Scientist: The target is a response regulator receiver domain-containing protein from Pseudomonas: MQMKRKVLIAEDEAALAEMLSEVFEDAGFDVIAFESADEACAQLHQHVGGLDLLFTDVKMPGEKTGLDLVFAARKYRPELPIVVSSGYFEGPVQQIDQVTLLPKPWSLEKLMAVCDLDFK

The starting binder is a nanobody: EVQLVESGGGLVQPGRSLTLSCAASGFVSSSAIMGWYRQAPGKQRELVAAIQEDWGLYADSVKGRFTISRDNAKNSIYLQMNSLRPEDTALYYCALLKPGASLSTDDGDTYWGQGTQVTVSS

Computed backbone of the complex, before any changes:
């Protein structure tokens, strides 16, 4: 029996979180989603060892941002692919230590490309 | 408010080293995320390195050559740049990426320095 890939999503906008969950589930992922970086960071140790991908927005309610989550994940998993959705990083998609900086606004096509998702 | 002042730029020959410093005035949380960006003429600004506490992330183009570090007692971050190349020529900016408050984000929440020029040329 093959294990499904696992993605952690940190996104505070419910409609976007649901859309992202559906996209990843259709791509064969088990999805765990958090509405804040605070909660994602608090639970990270339980999930990070089994993750194949982490997606996070930067701005979310609470004390922490998605960048805090990136640094927390890197302490456990230096090679985990991470996608950060943010207005922080203007210009083209940039990769830093396998962190893909995906500037807003982005299309579903671009998200699928940077996450290496193929539905065909 | 927080002000960021960069220093340490200059003209150097390829293969040499420079250390950039960025001093913050005002309170900066020890868990705040700070970083270095650069912008070469005619190019878009890019992230070079970012740091939280003692943990650094680096752009692929500088990994192994540059080291970001932080001294919380001096409210400062540093960028040690070794093995400099002509393509490293740029205006280098210090940034405070996370000021330590939730929901304080896109507008006015990132603090930028005025930049310090690094020129790598024979």
């Amino acid at each position: 029996m093959q294990m499904k890939r696992k993605v952690l999503i940190a996104e505070d906008e419910a409609a976007l979180a649901e859309m992202l969950s559906e996209v990843f589930e259709d791509a064969g992922f088990d999805v765990i989603a958090f509405e804040s970086a605070d909660e994602a960071c608090a639970q990270l140790h339980q999930h990070v060892g089994g993750l194949d991908l982490l997606f996070t927005d930067v701005k979310m309610p609470g004390e922490k941002t998605g960048l805090d989550l990136v640094f927390a994940a890197r302490k456990y998993r230096p090679e985990l692919p991470i996608v950060v959705s943010s207005g922080y990083f203007e210009g083209p998609v940039q990769q830093i230590d396998q962190v893909t900086l995906l500037p807003k606004p982005w299309s579903l096509e671009k998200l699928m490309a940077v996450c290496d998702l193929d539905f065909k | 408010e927080v002000q960021l002042v960069e220093s340490g730029g200059g003209l150097v020959q390829p293969g040499r080293s420079l250390t950039l410093s960025c001093a913050a005035s005002g309170f900066v949380s020890s868990s705040a995320i700070m970083g270095w960006y650069r912008q070469a003429p005619g190019k878009q600004r890019e992230l070079v390195a970012a740091i939280q506490e003692d943990w650094g992330l680096y752009a692929d183009s500088v990994k192994g050559r540059f080291t970001i570090s932080r001294d919380n007692a001096k409210n400062s971050i540093y960028l040690q740049m070794n093995s400099l190349r002509p393509e490293d020529t740029a205006l280098y900016y210090c940034a405070l990426l996370k000021p330590g408050a939730s929901l304080s984000t896109d507008d006015g929440d990132t603090y930028w320095g005025q930049g310090t020029q690094v020129t790598v040329s024979s």

Colleague: All structures and outcomes here come from comparing computed predictions, and none is measured.

Scientist: Numbering sequentially along each chain, the first trial changes the binder's Tyr58 to Arg, Ala59 to Arg and Thr110 to Val. Does it stick better?

Colleague: No, predicted binding is far worse. In the parent, the best design so far, Tyr58 in CDR2 makes a backbone-to-backbone hydrogen bond with the target's Asp97. Ala59 grazes target residues Gln94, Gln95 and Ile96, and Thr110 in CDR3 brushes the target's Tyr88. The variant has no reliable pose, and no single mutation can be blamed.

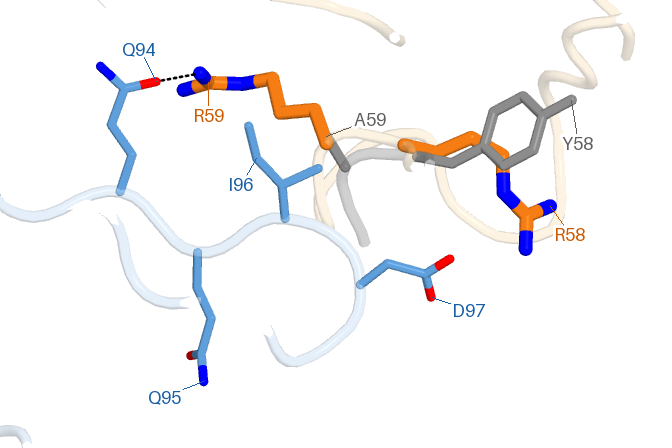
Tyr58 to Arg and Ala59 to Arg beside Gln94, Gln95, Ile96 and Asp97, with old side chains gray, new ones orange and these target residues blue. Throughout, dashed lines are the polar contacts of just the one model drawn; the text goes by what most predictions agree on, which may be fewer bonds.

Scientist: Is Tyr58 to Val alone worse than the parent?

Colleague: Yes, it is predicted to be far worse, and cannot be placed with confidence. Valine keeps the backbone atoms that bond to the target's Asp97, so perhaps the aromatic ring helps hold that backbone in position.

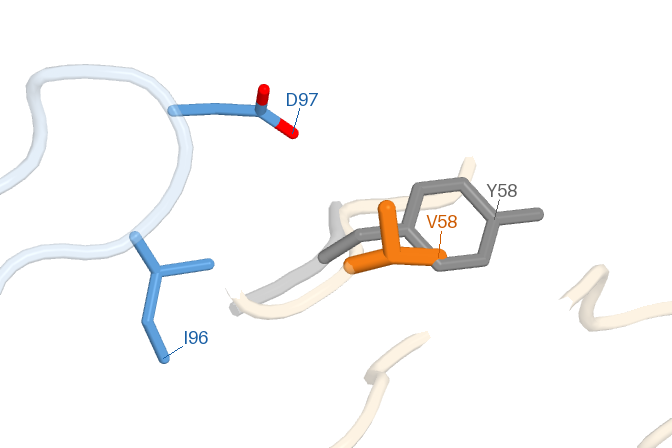
Tyr58 to Val, laid onto the parent's pose, with target Ile96 and Asp97.

Scientist: Would Gln52 to Phe disrupt binding?

Colleague: Yes, modelled binding is badly disrupted. Gln52 in CDR2 hydrogen-bonds to Asp68 and rests against Phe71, both on a target helix. The new contacts are uncertain, but a phenyl ring cannot supply that hydrogen bond and may be too bulky.

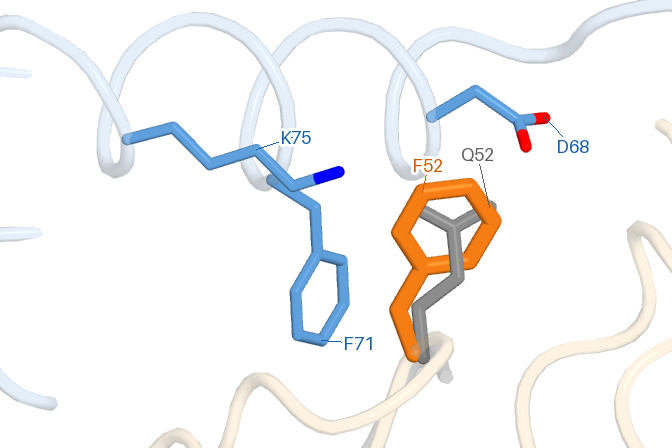
Gln52 to Phe, laid onto the parent's pose, with target Asp68, Phe71 and Lys75.

Scientist: Does Leu57 to Trp leave binding unchanged?

Colleague: No, predicted binding drops sharply, and no trustworthy pose emerges. Leu57 in CDR2 lies against the target's Phe71, Arg74 and Asp97. That space may fit leucine but not the much larger indole ring.

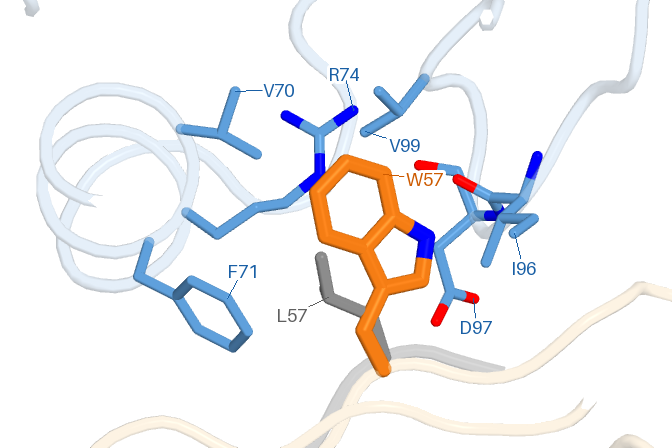
Leu57 to Trp, overlaid on the parent's pose, with target residues including Phe71, Arg74 and Asp97.

Scientist: Do Ile33 to Leu, Gly56 to Ala and Thr105 to Leu together make the binder stick better?

Colleague: No, computed binding is far worse. Ile33 in CDR1 sits against the target's Leu67, Asp68 and Phe71, Gly56 in CDR2 skims its Asp97, and Thr105 in CDR3 has no lasting contact. Ile33 has the most contact to lose, but the variant's placement is unclear and the effects are mixed together.

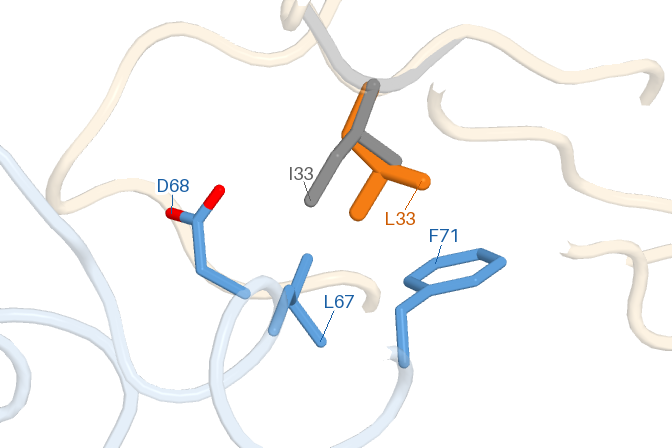
Ile33 to Leu, overlaid on the parent's pose, with target Leu67, Asp68 and Phe71.

Scientist: Is the Ile33 to Phe variant worse than the parent?

Colleague: Yes, far worse in the prediction, with no dependable pose. Both side chains are hydrophobic, so I infer that size and shape matter where this position meets the target helix.

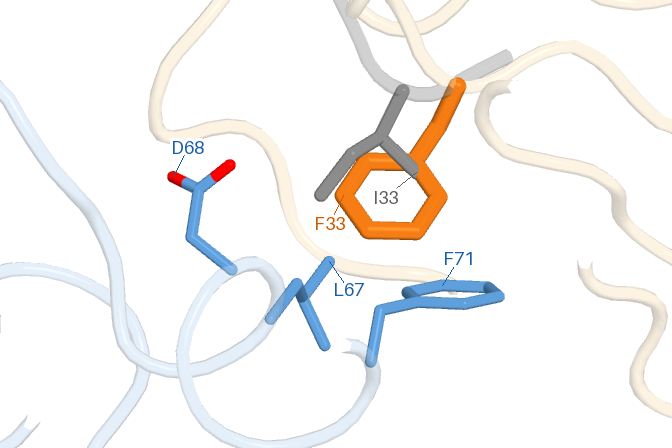
Ile33 to Phe with target Leu67, Asp68 and Phe71.

Scientist: Would Thr105 to Leu on its own disrupt binding?

Colleague: No, predicted binding looks undisturbed, and the parent stays as it is. Neither residue touches the target consistently. That points to Ile33 to Leu, Gly56 to Ala or both as the source of the earlier triple's loss.

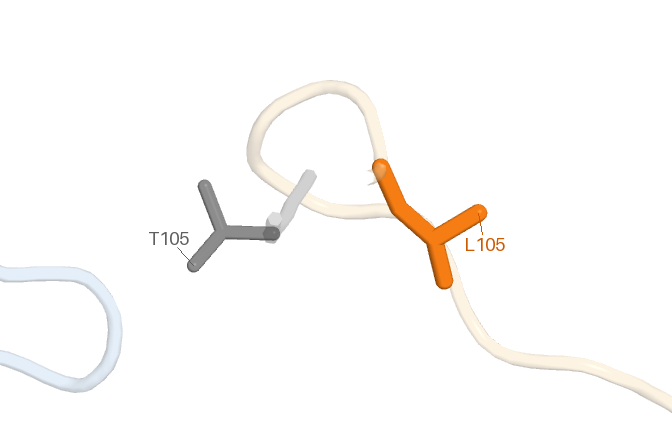
Thr105 to Leu, with the parent laid onto the new pose and no target residue near enough to draw.

Scientist: Do Ile51 to Leu, Ser102 to Arg and Asp106 to Gly leave binding unchanged?

Colleague: No, modelled binding falls steeply. Ile51 in CDR2 only grazes the target's Phe71, and the other two, in CDR3, have no stable contact. The variant has no clear pose, and the contacts don't explain the loss.

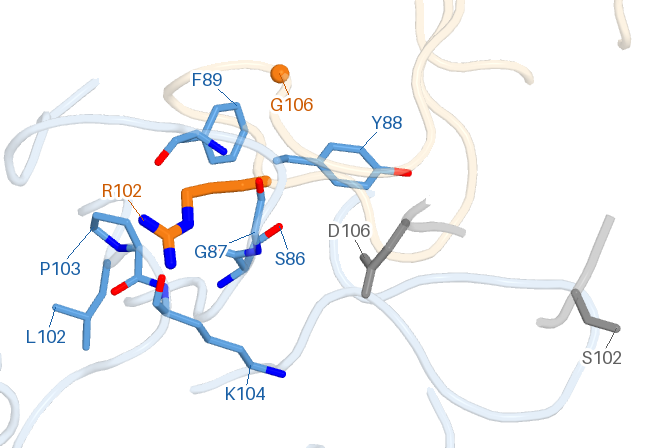
Ser102 to Arg and Asp106 to Gly, laid onto the parent's pose, with target residues including Tyr88, Phe89 and Lys104.

Scientist: Does Ala59 to Glu improve the binder's grip?

Colleague: No, it makes predicted binding worse and leaves the pose in doubt. Ala59 lightly touches the target strand from Gln94 to Ile96. A longer, charged side chain may be hard to accommodate there.

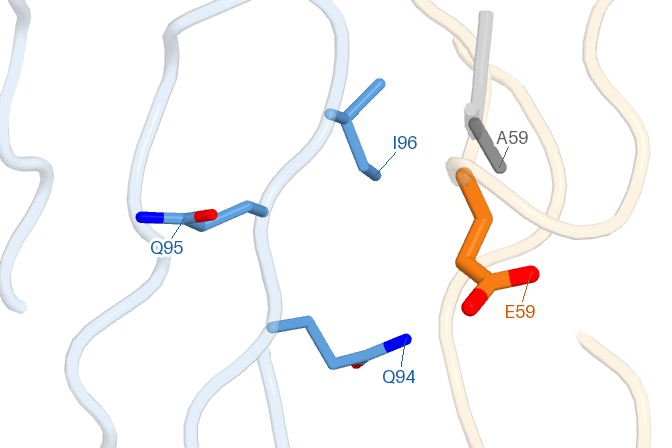
Ala59 to Glu with target Gln94, Gln95 and Ile96.

Scientist: Is a variant with Glu53 to Lys, Gly100 to Ile and Asp106 to Phe worse than the parent?

Colleague: Yes, it is computed to be far worse, with no reliable placement. Glu53 in CDR2 forms a salt bridge with the target's Lys75, and lysine could turn that attraction into repulsion. Gly100 and Asp106 in CDR3 have no regular target partner, but their mutations may contribute too.

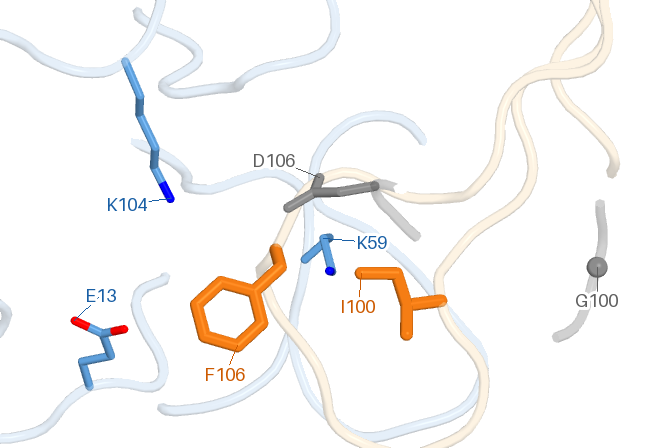
Gly100 to Ile and Asp106 to Phe, laid onto the parent's pose, with target Glu13, Lys59 and Lys104.

Scientist: Would Leu57 to Tyr, Tyr58 to Val and Thr105 to Gln disrupt binding?

Colleague: Yes, the predicted disruption is severe, and the new contacts are unresolved. Tyr58 to Val is already very damaging alone and could account for it. Tyrosine at 57 might also crowd the target's Phe71 and Arg74, though this trial cannot show that.

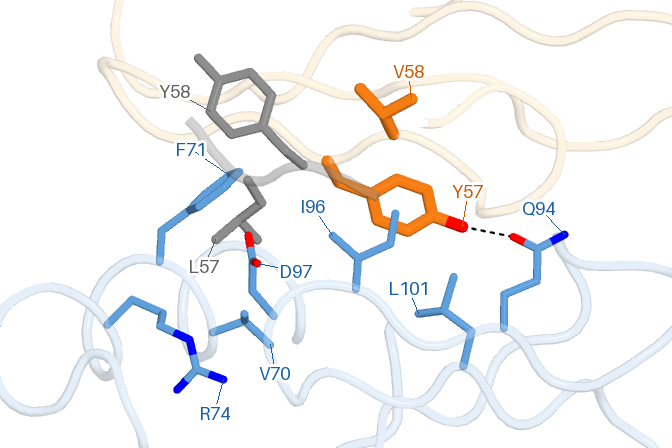
Leu57 to Tyr and Tyr58 to Val with target residues including Phe71, Arg74 and Asp97.

Scientist: Do Ser31 to Gly, Gln52 to Tyr and Asp106 to Glu leave binding unchanged?

Colleague: No, expected binding goes far down, with no convincing pose. Ser31 in CDR1 only brushes the target's Asp68, whereas Gln52 hydrogen-bonds to it. The result echoes the earlier aromatic mutation at 52, without isolating it.

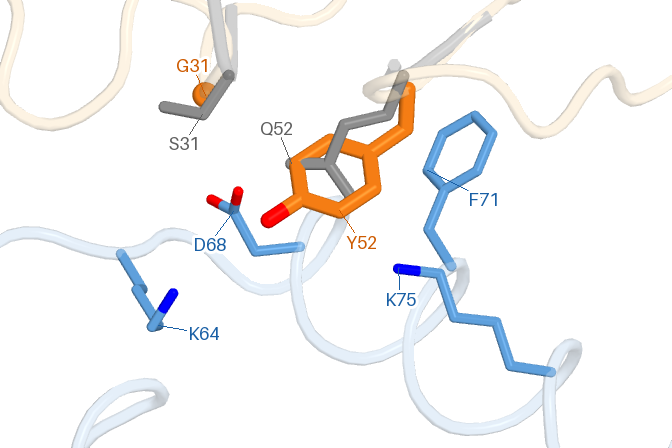
Ser31 to Gly and Gln52 to Tyr, overlaid on the parent's pose, with target Lys64, Asp68, Phe71 and Lys75.

Scientist: Does Gly100 to Asp make the binder stick better?

Colleague: No, predicted binding is worse, and the pose is uncertain. Gly100 has no persistent contact in this parent, so lost contacts don't explain it. CDR3 may need glycine's flexibility, or tolerate the added charge poorly.

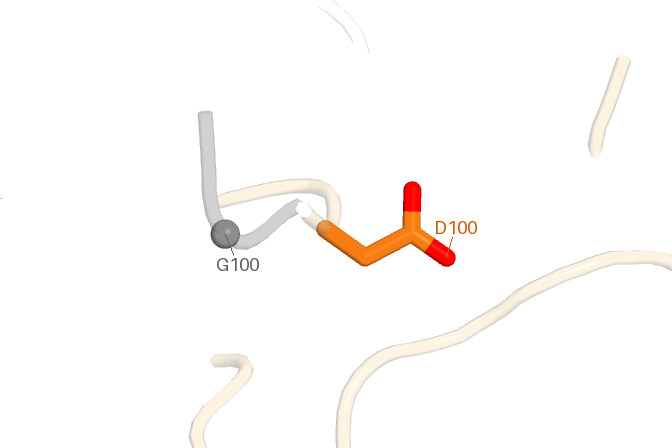
Gly100 to Asp, with no target residue near enough to draw.

Scientist: Is the combination of Ile33 to Val, Tyr58 to Asp and Leu103 to Gly worse than the parent?

Colleague: Yes, it is modelled as worse, again without a secure pose. Valine shortens the side chain facing the target helix, aspartate removes the ring at 58, and Leu103 in CDR3 has no firm contact to lose. Their effects cannot be separated.

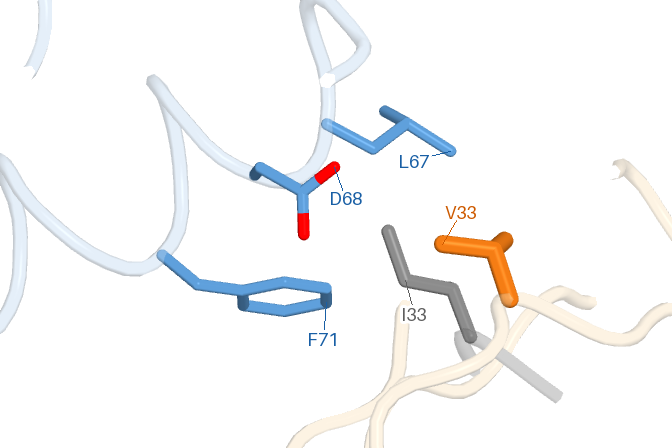
Ile33 to Val with target Leu67, Asp68 and Phe71.

Scientist: Would Trp55 to Gln, Tyr58 to Phe and Leu97 to Phe disrupt binding?

Colleague: No, they greatly enhance predicted binding, and this variant becomes the parent. In CDR2, Trp55 lies against the target's Phe71, Arg74 and Lys75, while Gln55 keeps only Phe71. Phe58 retains a ring and a backbone hydrogen bond to the target's Asp97. In CDR3, Leu97 hardly reaches the target's Leu67, whereas Phe97 presses against both Leu67 and Tyr88.

More of CDR3 also engages. Gly100 and Ala101 form backbone-to-backbone hydrogen bonds with the target's Glu63 and Gly62 respectively, and Leu103 meets its Lys59. The larger hydrophobic side chain at 97 may fill a gap and settle the loop, but no mutation can take the credit alone.

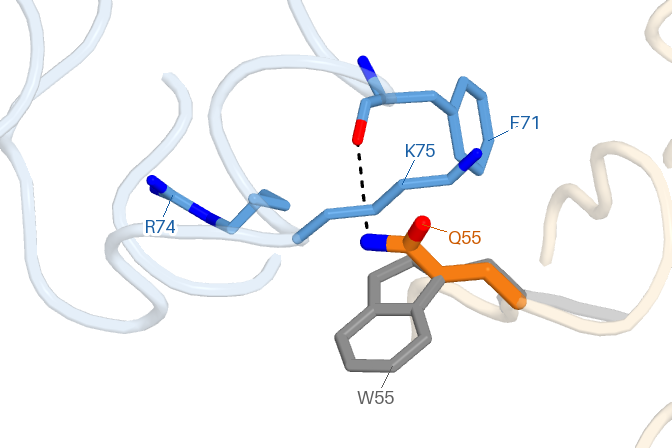
Trp55 to Gln with target Phe71, Arg74 and Lys75.

Scientist: On this new parent, does Ile33 to Leu leave binding unchanged?

Colleague: No, computed binding drops a long way, and the binder cannot be placed reliably. Leucine is the same size as isoleucine, which suggests that the fit against the target's Leu67, Asp68 and Phe71 depends on where the side chain branches.

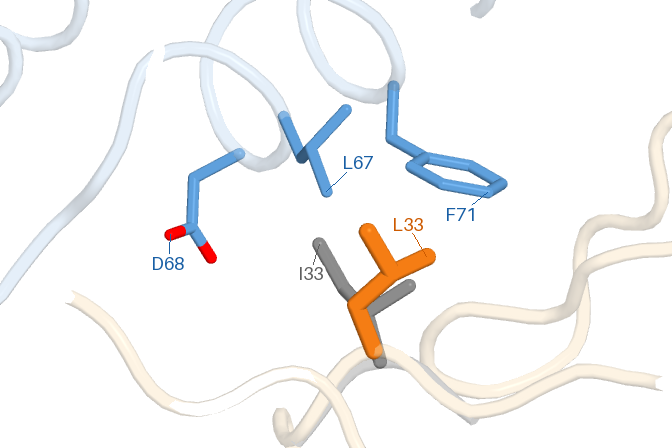
Ile33 to Leu, laid onto the parent's pose, with target Leu67, Asp68 and Phe71.

Scientist: Does Phe58 to Tyr make the binder stick better?

Colleague: Yes, it improves predicted binding and is carried forward. Phe58 has a backbone hydrogen bond to the target's Asp97; Tyr58 keeps it and regains the backbone-to-backbone bond. The hydroxyl has no evident target partner, so it may help indirectly by positioning the backbone. The earlier gain therefore probably comes from Trp55 to Gln, Leu97 to Phe or both.

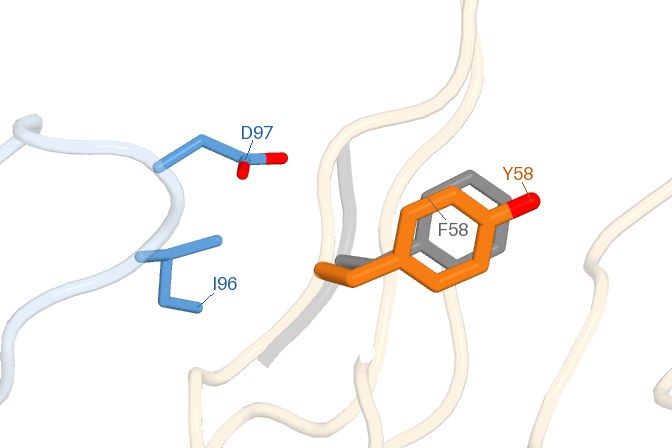
Phe58 to Tyr with target Ile96 and Asp97.

Scientist: Which design ranks best overall?

Colleague: That one, which differs from the start by Trp55 to Gln and Leu97 to Phe. Its predicted binding is far better than the start's, with moderate confidence in the interface. Its sequence is: EVQLVESGGGLVQPGRSLTLSCAASGFVSSSAIMGWYRQAPGKQRELVAAIQEDQGLYADSVKGRFTISRDNAKNSIYLQMNSLRPEDTALYYCALFKPGASLSTDDGDTYWGQGTQVTVSS

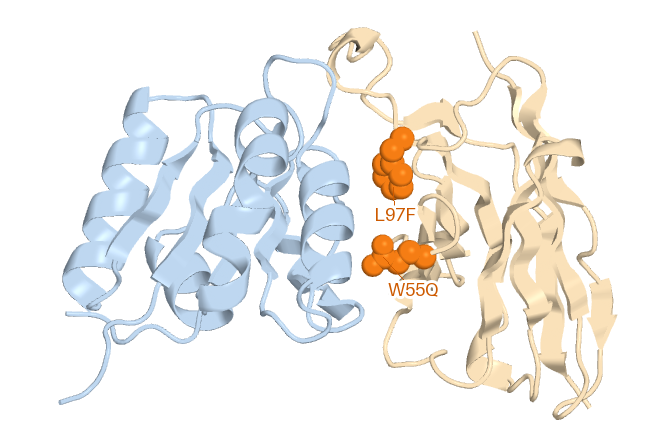
The final complex, with the target pale blue, the binder pale orange and the changed side chains, Gln55 and Phe97, as orange spheres.

Scientist: So what does this target want from a binder?

Colleague: The predictions favor a close fit to the target helix bearing Leu67, Asp68, Phe71 and Arg74. On the binder, that means beta-branched Ile33, hydrogen-bonding Gln52 and medium-sized aliphatic Leu57, with the smaller, polar Gln55 and aromatic Phe97 supported as a pair.

They also favor Tyr58 bonding through its backbone to the target's Asp97, which forms a salt bridge with the binder's Lys63. Framework Leu47 meets the target's Gln94, Ile96 and Leu101, while Gly100, Ala101 and Leu103 in CDR3 reach the target loop from Lys59 to Glu63.

The predictions argue against leucine at 33, bulky rings at 33, 52 or 57, losing the ring at 58, and acidic residues at 59 or 100. Reversing the charge at 53 is also suspect, though it appears only alongside other mutations.